# Designing a minibinder against a PVC group cupin

The target is a cupin from the PVC group.

Target sequence: MSQTYSLIDDAHAQKERFDWGELHWYASGALSAASGLTVGRCILNAKSANPIHYHPNCEEVLHVLSGEIEHYIDGEGWFSMNAGDSITIPVNLKHGARNVGDGDAHLLIAFSSPERQTIGEFE

Starting binder: EINMKPGEFIQVGKFIYVYMEEKYEDGVKKYVFDVYEETDNGLAYSYTLKVKAEKIDDFFAELERKARR

The predicted pose of the binder on its target:
């Protein structure tokens, strides 16, 4: 079995578009680009938030590339994060992010599974 | 009580809500949907949604509202 690598630039990222922003995926099992990780970029539109959710099969690192956000952690509430800040979110912990700035926020997101599961709850 | 069988689905725009199962968590009955997005390359898993049984009618009403937009 030979070792291979995968090169995916943003133009070829798998993209999901929502009313609050976008997810761009660069590495995952579905992309045949990683066996242990999912890596992408979350783009939050100005004054928008992704829904509260959690990941039952992986932990997440969220790093602010640009913009100003507030991050929610269940049991802790909302707190500010600025460019250069990172948070590691354990498996099953409910969380979310909202953009409090006037422009797009760009967040690097990485998950410890090639098949990231995301669970939301309707409320 | 949900009026769907596992595997049945509701489509709202690009999103397809597939009913998967009912389950109990901490004594609360919930209905579980896997949500897919239609893409140029077919269906892609997006997320899973749990709906408390007491909220199921509200959930369907919300889906209906989204479908009219």
């Amino acid at each position: 079995m030979s070792q291979t690598y995968s090169l995916i630039d943003d133009a070829h990222a798998q993209k999901e578009r929502f009313d609050w922003g976008e997810l761009h995926w660069y590495a995952s099992g579905a992309l045949s680009a990683a066996s242990g990780l999912t890596v992408g970029r979350c783009i939050l539109n100005a004054k928008s938030a992704n829904p509260i959710h959690y990941h039952p099969n992986c932990e997440e690192v969220l790093h602010v590339l640009s913009g100003e956000i507030e991050h929610y952690i269940d049991g802790e509430g909302w707190f500010s994060m600025n460019a250069g800040d990172s948070i590691t979110i354990p498996v099953n912990l409910k969380h979310g992010a909202r953009n409090v700035g006037d422009g797009d926020a760009h967040l690097l997101i990485a998950f410890s599974s090639p098949e990231r599961q995301t669970i939301g709850e309707f409320e | 009580e949900i009026n769907m069988k596992p595997g049945e689905f509701i489509q709202v725009g690009k999103f397809i809500y597939v009913y998967m199962e009912e389950k109990y968590e901490d004594g609360v009955k919930k209905y579980v949907f896997d949500v897919y997005e239609e893409t140029d390359n077919g269906l892609a898993y997006s997320y899973t949604l749990k709906v408390k049984a007491e909220k199921i009618d509200d959930f369907f009403a919300e889906l209906e509202r989204k479908a009219r937009r």

None of these binders has been made or tested; their structures and binding effects are all computed predictions.

## Around target residues T118 to F122

Q: Binder L49 lies against target G120, E121 and F122, and binder E62, on the helix, also meets F122. Would you keep L49H/E62W or drop it?

A: Drop it; predicted binding suffers greatly. The binder cannot be placed reliably, so no new contacts explain the loss. Polar histidine may suit the phenylalanine poorly, or tryptophan may crowd it.

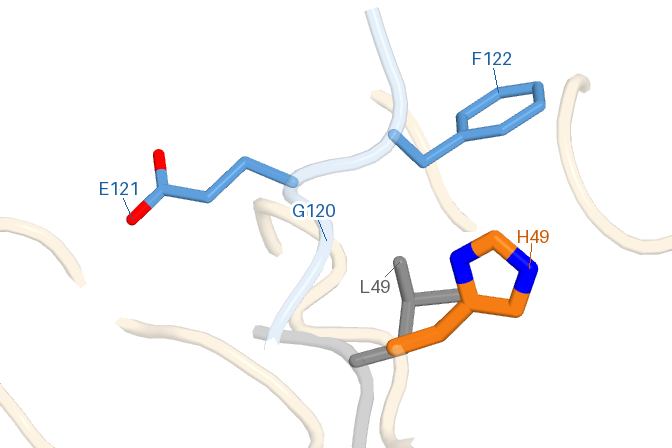
L49H beside target G120, E121 and F122, with the old side chain gray, the new one orange and target residues blue. Throughout, dashed lines are the polar contacts of just the one model drawn; the discussion ignores those that don't recur across predictions.

Q: Binder V51, on strand 4, and F59, on the helix, both touch target F122. What is V51T/F59W likely to do to binding?

A: Likely diminish it. Both new residues still reach F122, so the trouble may be a poorer fit, from threonine's polarity or tryptophan's bulk.

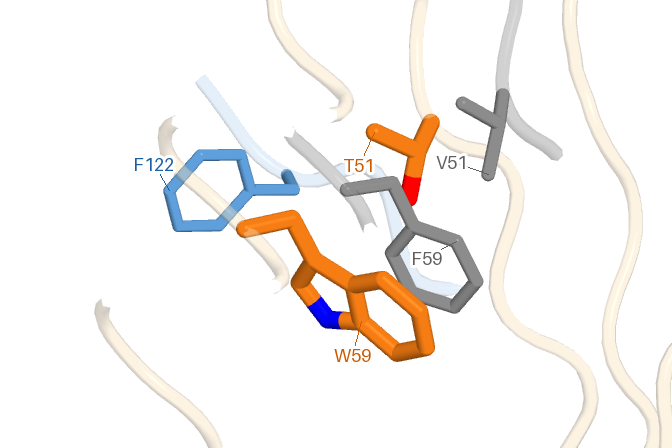
V51T/F59W around target F122.

Q: On strand 4, binder Y45 hydrogen-bonds to the backbone of target T118. Binder K50 hydrogen-bonds to target Y54, touches I119 and pairs its backbone with G120 and F122. Is Y45W/K50Y good or bad for binding?

A: Bad, the prediction says. Y50 keeps the packing and backbone pairing without the Y54 bond, while W45 only grazes target E16 and T118. Losing the T118 bond may matter, though neither substitution is tried alone.

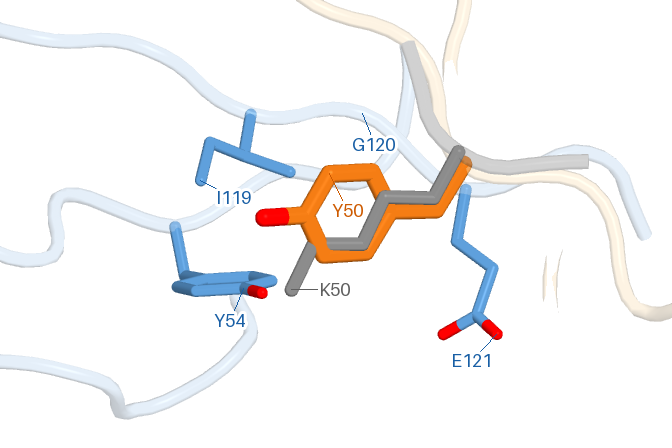
K50Y with target Y54, I119, G120 and E121.

Q: Binder K30, on strand 3, forms a salt bridge with target E121, while binder K50's side chain reaches target Y54 and I119. Would K30R/K50L bind any differently from the starting design?

A: Yes, it is predicted to bind far more strongly, and becomes the best design so far. L50 gives up the Y54 bond, keeps the backbone pairing and lies against target I119 and E121. R30 retains the salt bridge, and both it and binder K52 now pack against E121, while binder E25's like charge is no longer close. Leucine plausibly suits the nonpolar I119, but this design cannot divide the credit.

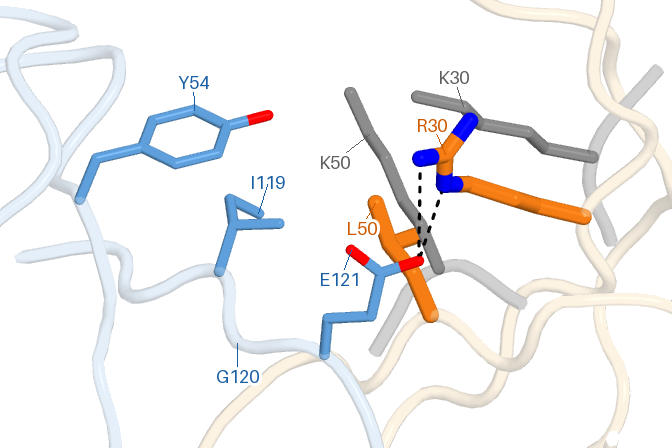
K30R/K50L with target Y54, I119, G120 and E121.

## Target F18 and E121

Q: On strand 2 of this design, binder F15 only brushes target R17, and binder K23 has no lasting contact. Would you keep F15W/K23I or drop it?

A: Either way; predicted binding hardly shifts, and the pair is not carried forward. W15 rests on target F18 without evident benefit, and I23 finds no partner.

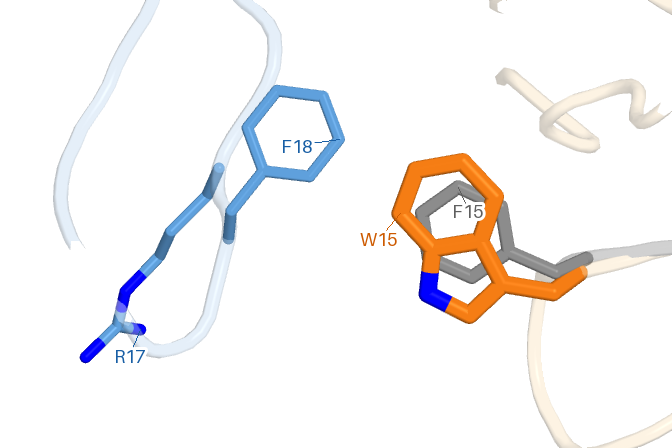
F15W near target R17 and F18.

Q: Binder R30 packs and pairs its charge with target E121, while binder E64, on the helix, holds no target residue. What is R30K/E64D likely to do to binding?

A: Likely nothing, so R30 stays. K30 keeps the salt bridge and D64 makes no contact, while binder E25 again nears E121 and binder K52 leaves it. Since lysine serves about equally well, K50L probably supplied most of the earlier gain.

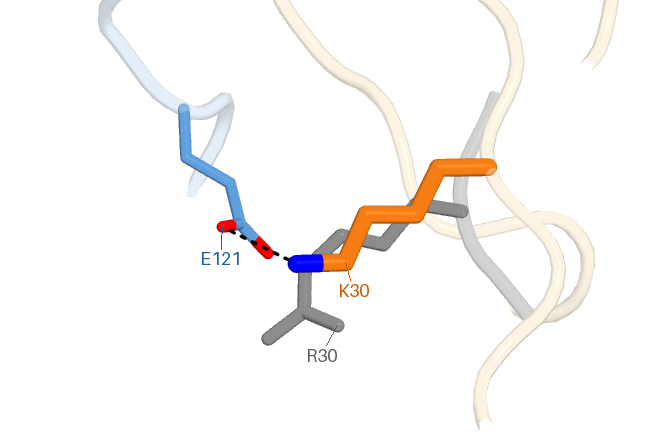
R30K beside target E121.

## The target's C-terminal end and the binder's periphery

Q: Binder L49 touches target E121 and F122, and binder F59 also meets F122. Is L49M/F59E good or bad for binding?

A: Very bad, as modelled. No dependable bound arrangement emerges. A charge replacing an aromatic ring beside F122 is a plausible cause, although methionine may contribute.

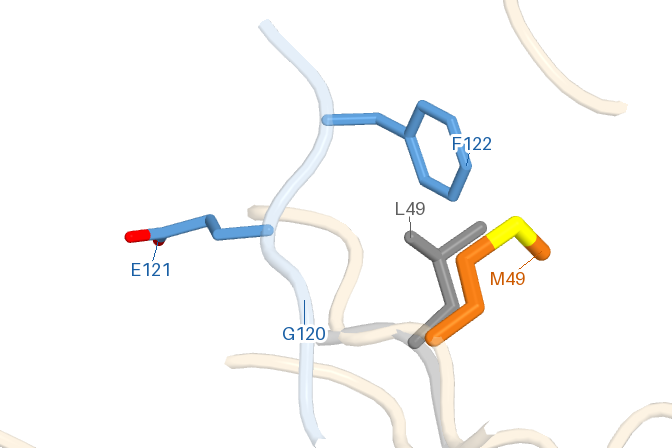
L49M with target G120, E121 and F122.

Q: Binder K52, on strand 4, leans on target E121, and binder F59 on target F122. Would K52P/F59S bind any differently from the best design so far?

A: Yes, far more weakly in the prediction. Both new residues keep those partners, but binder D58 and E62 lose contact with F122. Small serine may leave the helix poorly seated, or proline may distort the strand.

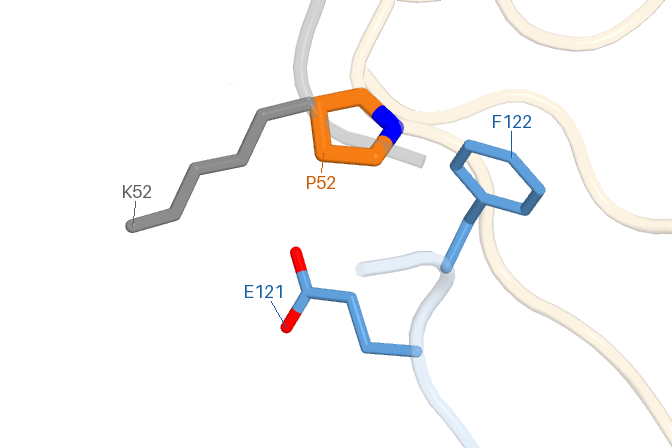
K52P beside target E121 and F122.

Q: Binder I2 sits in a loop with no persistent target contact. Would you keep I2L or drop it?

A: Either way; computed binding holds steady, and I2 stays. Leucine likewise makes no contact, which probably explains the indifference.

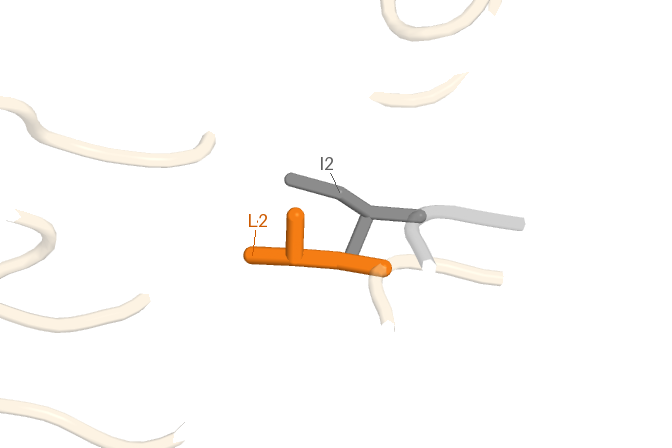
I2L, with no target residue near enough to draw.

Q: On strand 4, binder A44 just reaches target Q14, and binder K52 lies against target E121. What is A44Q/K52Y likely to do to binding?

A: Likely diminish it greatly. Q44 skims target Q14 and A30, and Y52 skims target F122 and E123. Binder K55 gains contact with E123, but binder L50 loses E121, suggesting that packing along the strand is disturbed.

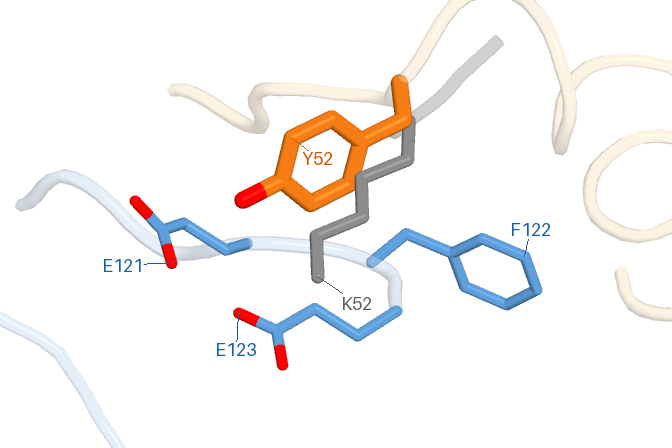
K52Y with target E121, F122 and E123.

Q: Binder V51 contacts target F122, and binder K52 contacts target E121. Is V51E/K52W good or bad for binding?

A: Predicted to be very bad. The binder's placement is too uncertain to read contacts from. Glutamate may be unwelcome beside a nonpolar ring flanked by acidic residues, and tryptophan may fit poorly.

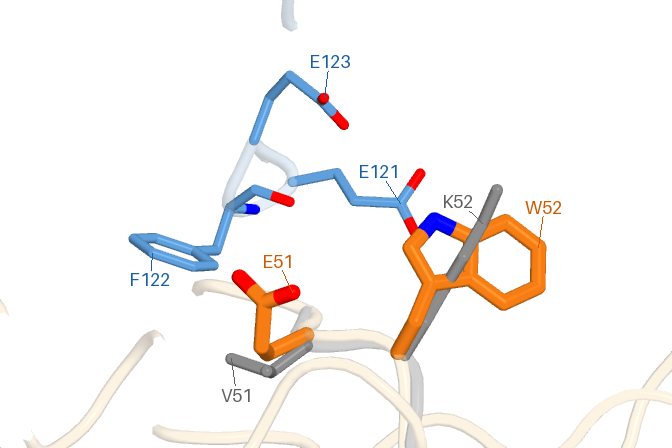
V51E/K52W laid onto the earlier design's pose, with target E121, F122 and E123.

## The target strand around E16

Q: Binder E37, on strand 3, sits near the similarly charged target E16. Would E37M bind any differently from the best design so far?

A: Yes, it is expected to bind more strongly, and is carried forward. M37 nestles against target K15 and E16, probably replacing repulsion with useful packing.

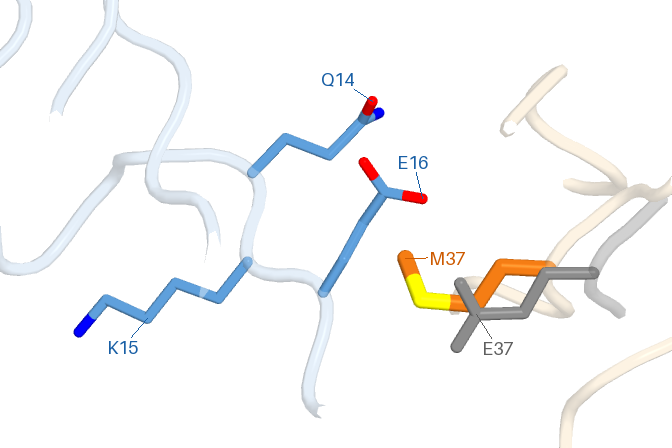
E37M beside target Q14, K15 and E16.

Q: Binder M37 now touches target K15 and E16, and binder R30 bridges to target E121. Would you keep R30K/M37Y or drop it?

A: Keep it; predicted binding improves, making this the best design so far. Y37 lies against target E16 and hydrogen-bonds to the backbone of target R17, while binder T39 gains target Q14. K30 still holds E121, though binder K52 leaves it and binder E25 comes close again. Because R30K looked neutral alongside E64D, tyrosine is the likelier source of the gain.

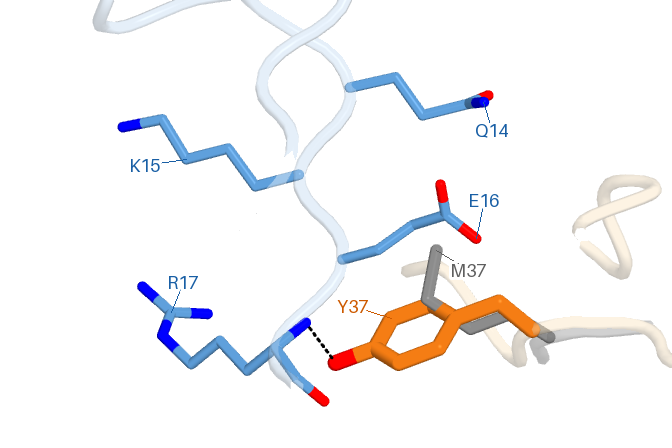
M37Y with target Q14, K15, E16 and R17.

## The paired strands

Q: Binder Y45 bonds to the backbone of target T118, and binder L49 touches target E121 and F122. What is Y45N/L49Y likely to do to binding?

A: Likely diminish it. N45 loses hold of the target, while Y49 contacts target G120, E121 and F122. Both designs replacing Y45 lose its bond and fare worse, suggesting that it matters, though each carries another substitution.

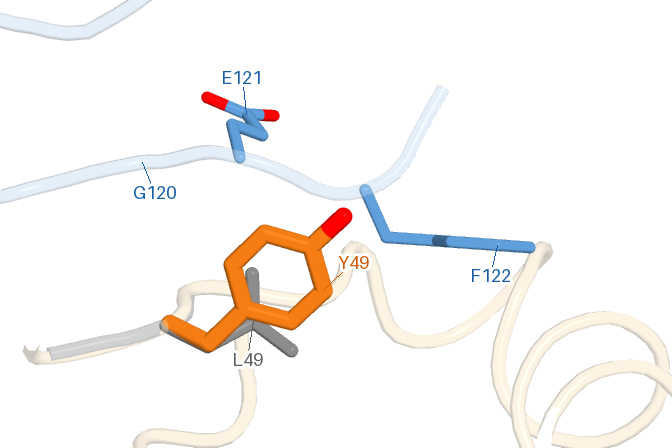
L49Y with target G120, E121 and F122.

## Target F18 and D19

Q: Binder F15 now rests on target F18, and binder K66, on the helix, forms a salt bridge with target D19. Is F15I/K66R good or bad for binding?

A: Bad, as computed. Neither new residue keeps a steady contact. Binder Y37 also trades its bond to target R17 for one to Q14, and binder D58 leaves target F122. The lost ring packing, the lost salt bridge or these shifts could be responsible.

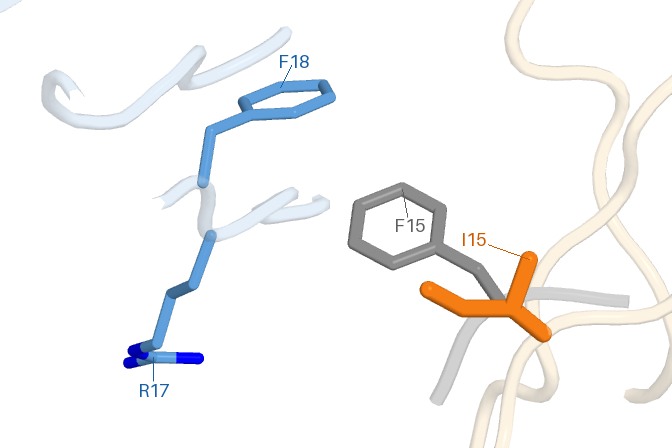
F15I near target R17 and F18.

Q: Binder R69, at the chain's end, also forms a salt bridge with target D19. Would R69Q bind any differently from the best design so far?

A: No, predicted binding is essentially the same, and R69 stays. Glutamine loses the contact, so this bridge appears to add little.

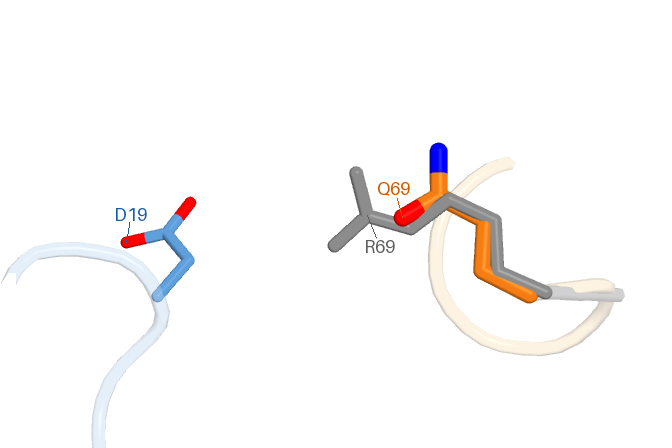
R69Q near target D19.

Q: R69L puts a nonpolar side chain in place of that same binder arginine beside target D19. Would you keep it or drop it?

A: Either way; modelled binding barely moves, and it is not adopted. Leucine makes no lasting contact. A salt bridge at a chain end may be too mobile to contribute much.

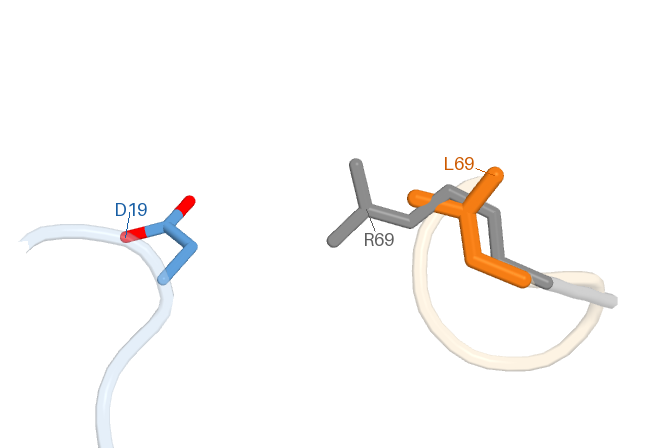
R69L near target D19.

## The whole interface

The best design overall is the starting binder with E37Y/K50L, position 30 having returned to lysine. It is predicted to bind far better than the start, with a confidently modelled interface.

Final binder: EINMKPGEFIQVGKFIYVYMEEKYEDGVKKYVFDVYYETDNGLAYSYTLLVKAEKIDDFFAELERKARR

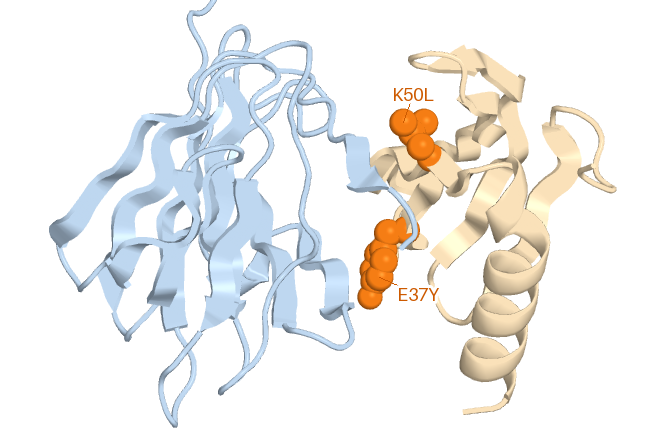
The final complex, with the target pale blue, the binder pale orange and side chains that differ from the start as orange spheres.

The predictions favor a binder strand whose backbone, at positions 48 and 50, pairs with target T118, G120 and F122. Leucine suits binder position 50, against target I119 and E121. Binder position 37 prefers an uncharged side chain that packs against target E16, with tyrosine adding a bond to the target backbone. Lysine or arginine at binder position 30 can pair with target E121.

They also favor keeping binder L49, V51 and F59 as a nonpolar cluster around target F122, along with binder Y45, K52, F15 and K66, although this evidence comes from paired substitutions. Binder positions 2 and 69 tolerate the changes tried. What they disfavor is an acidic residue facing target E16 and, less certainly, polar or oversized replacements in the cluster around target F122, or proline or an aromatic ring at binder position 52.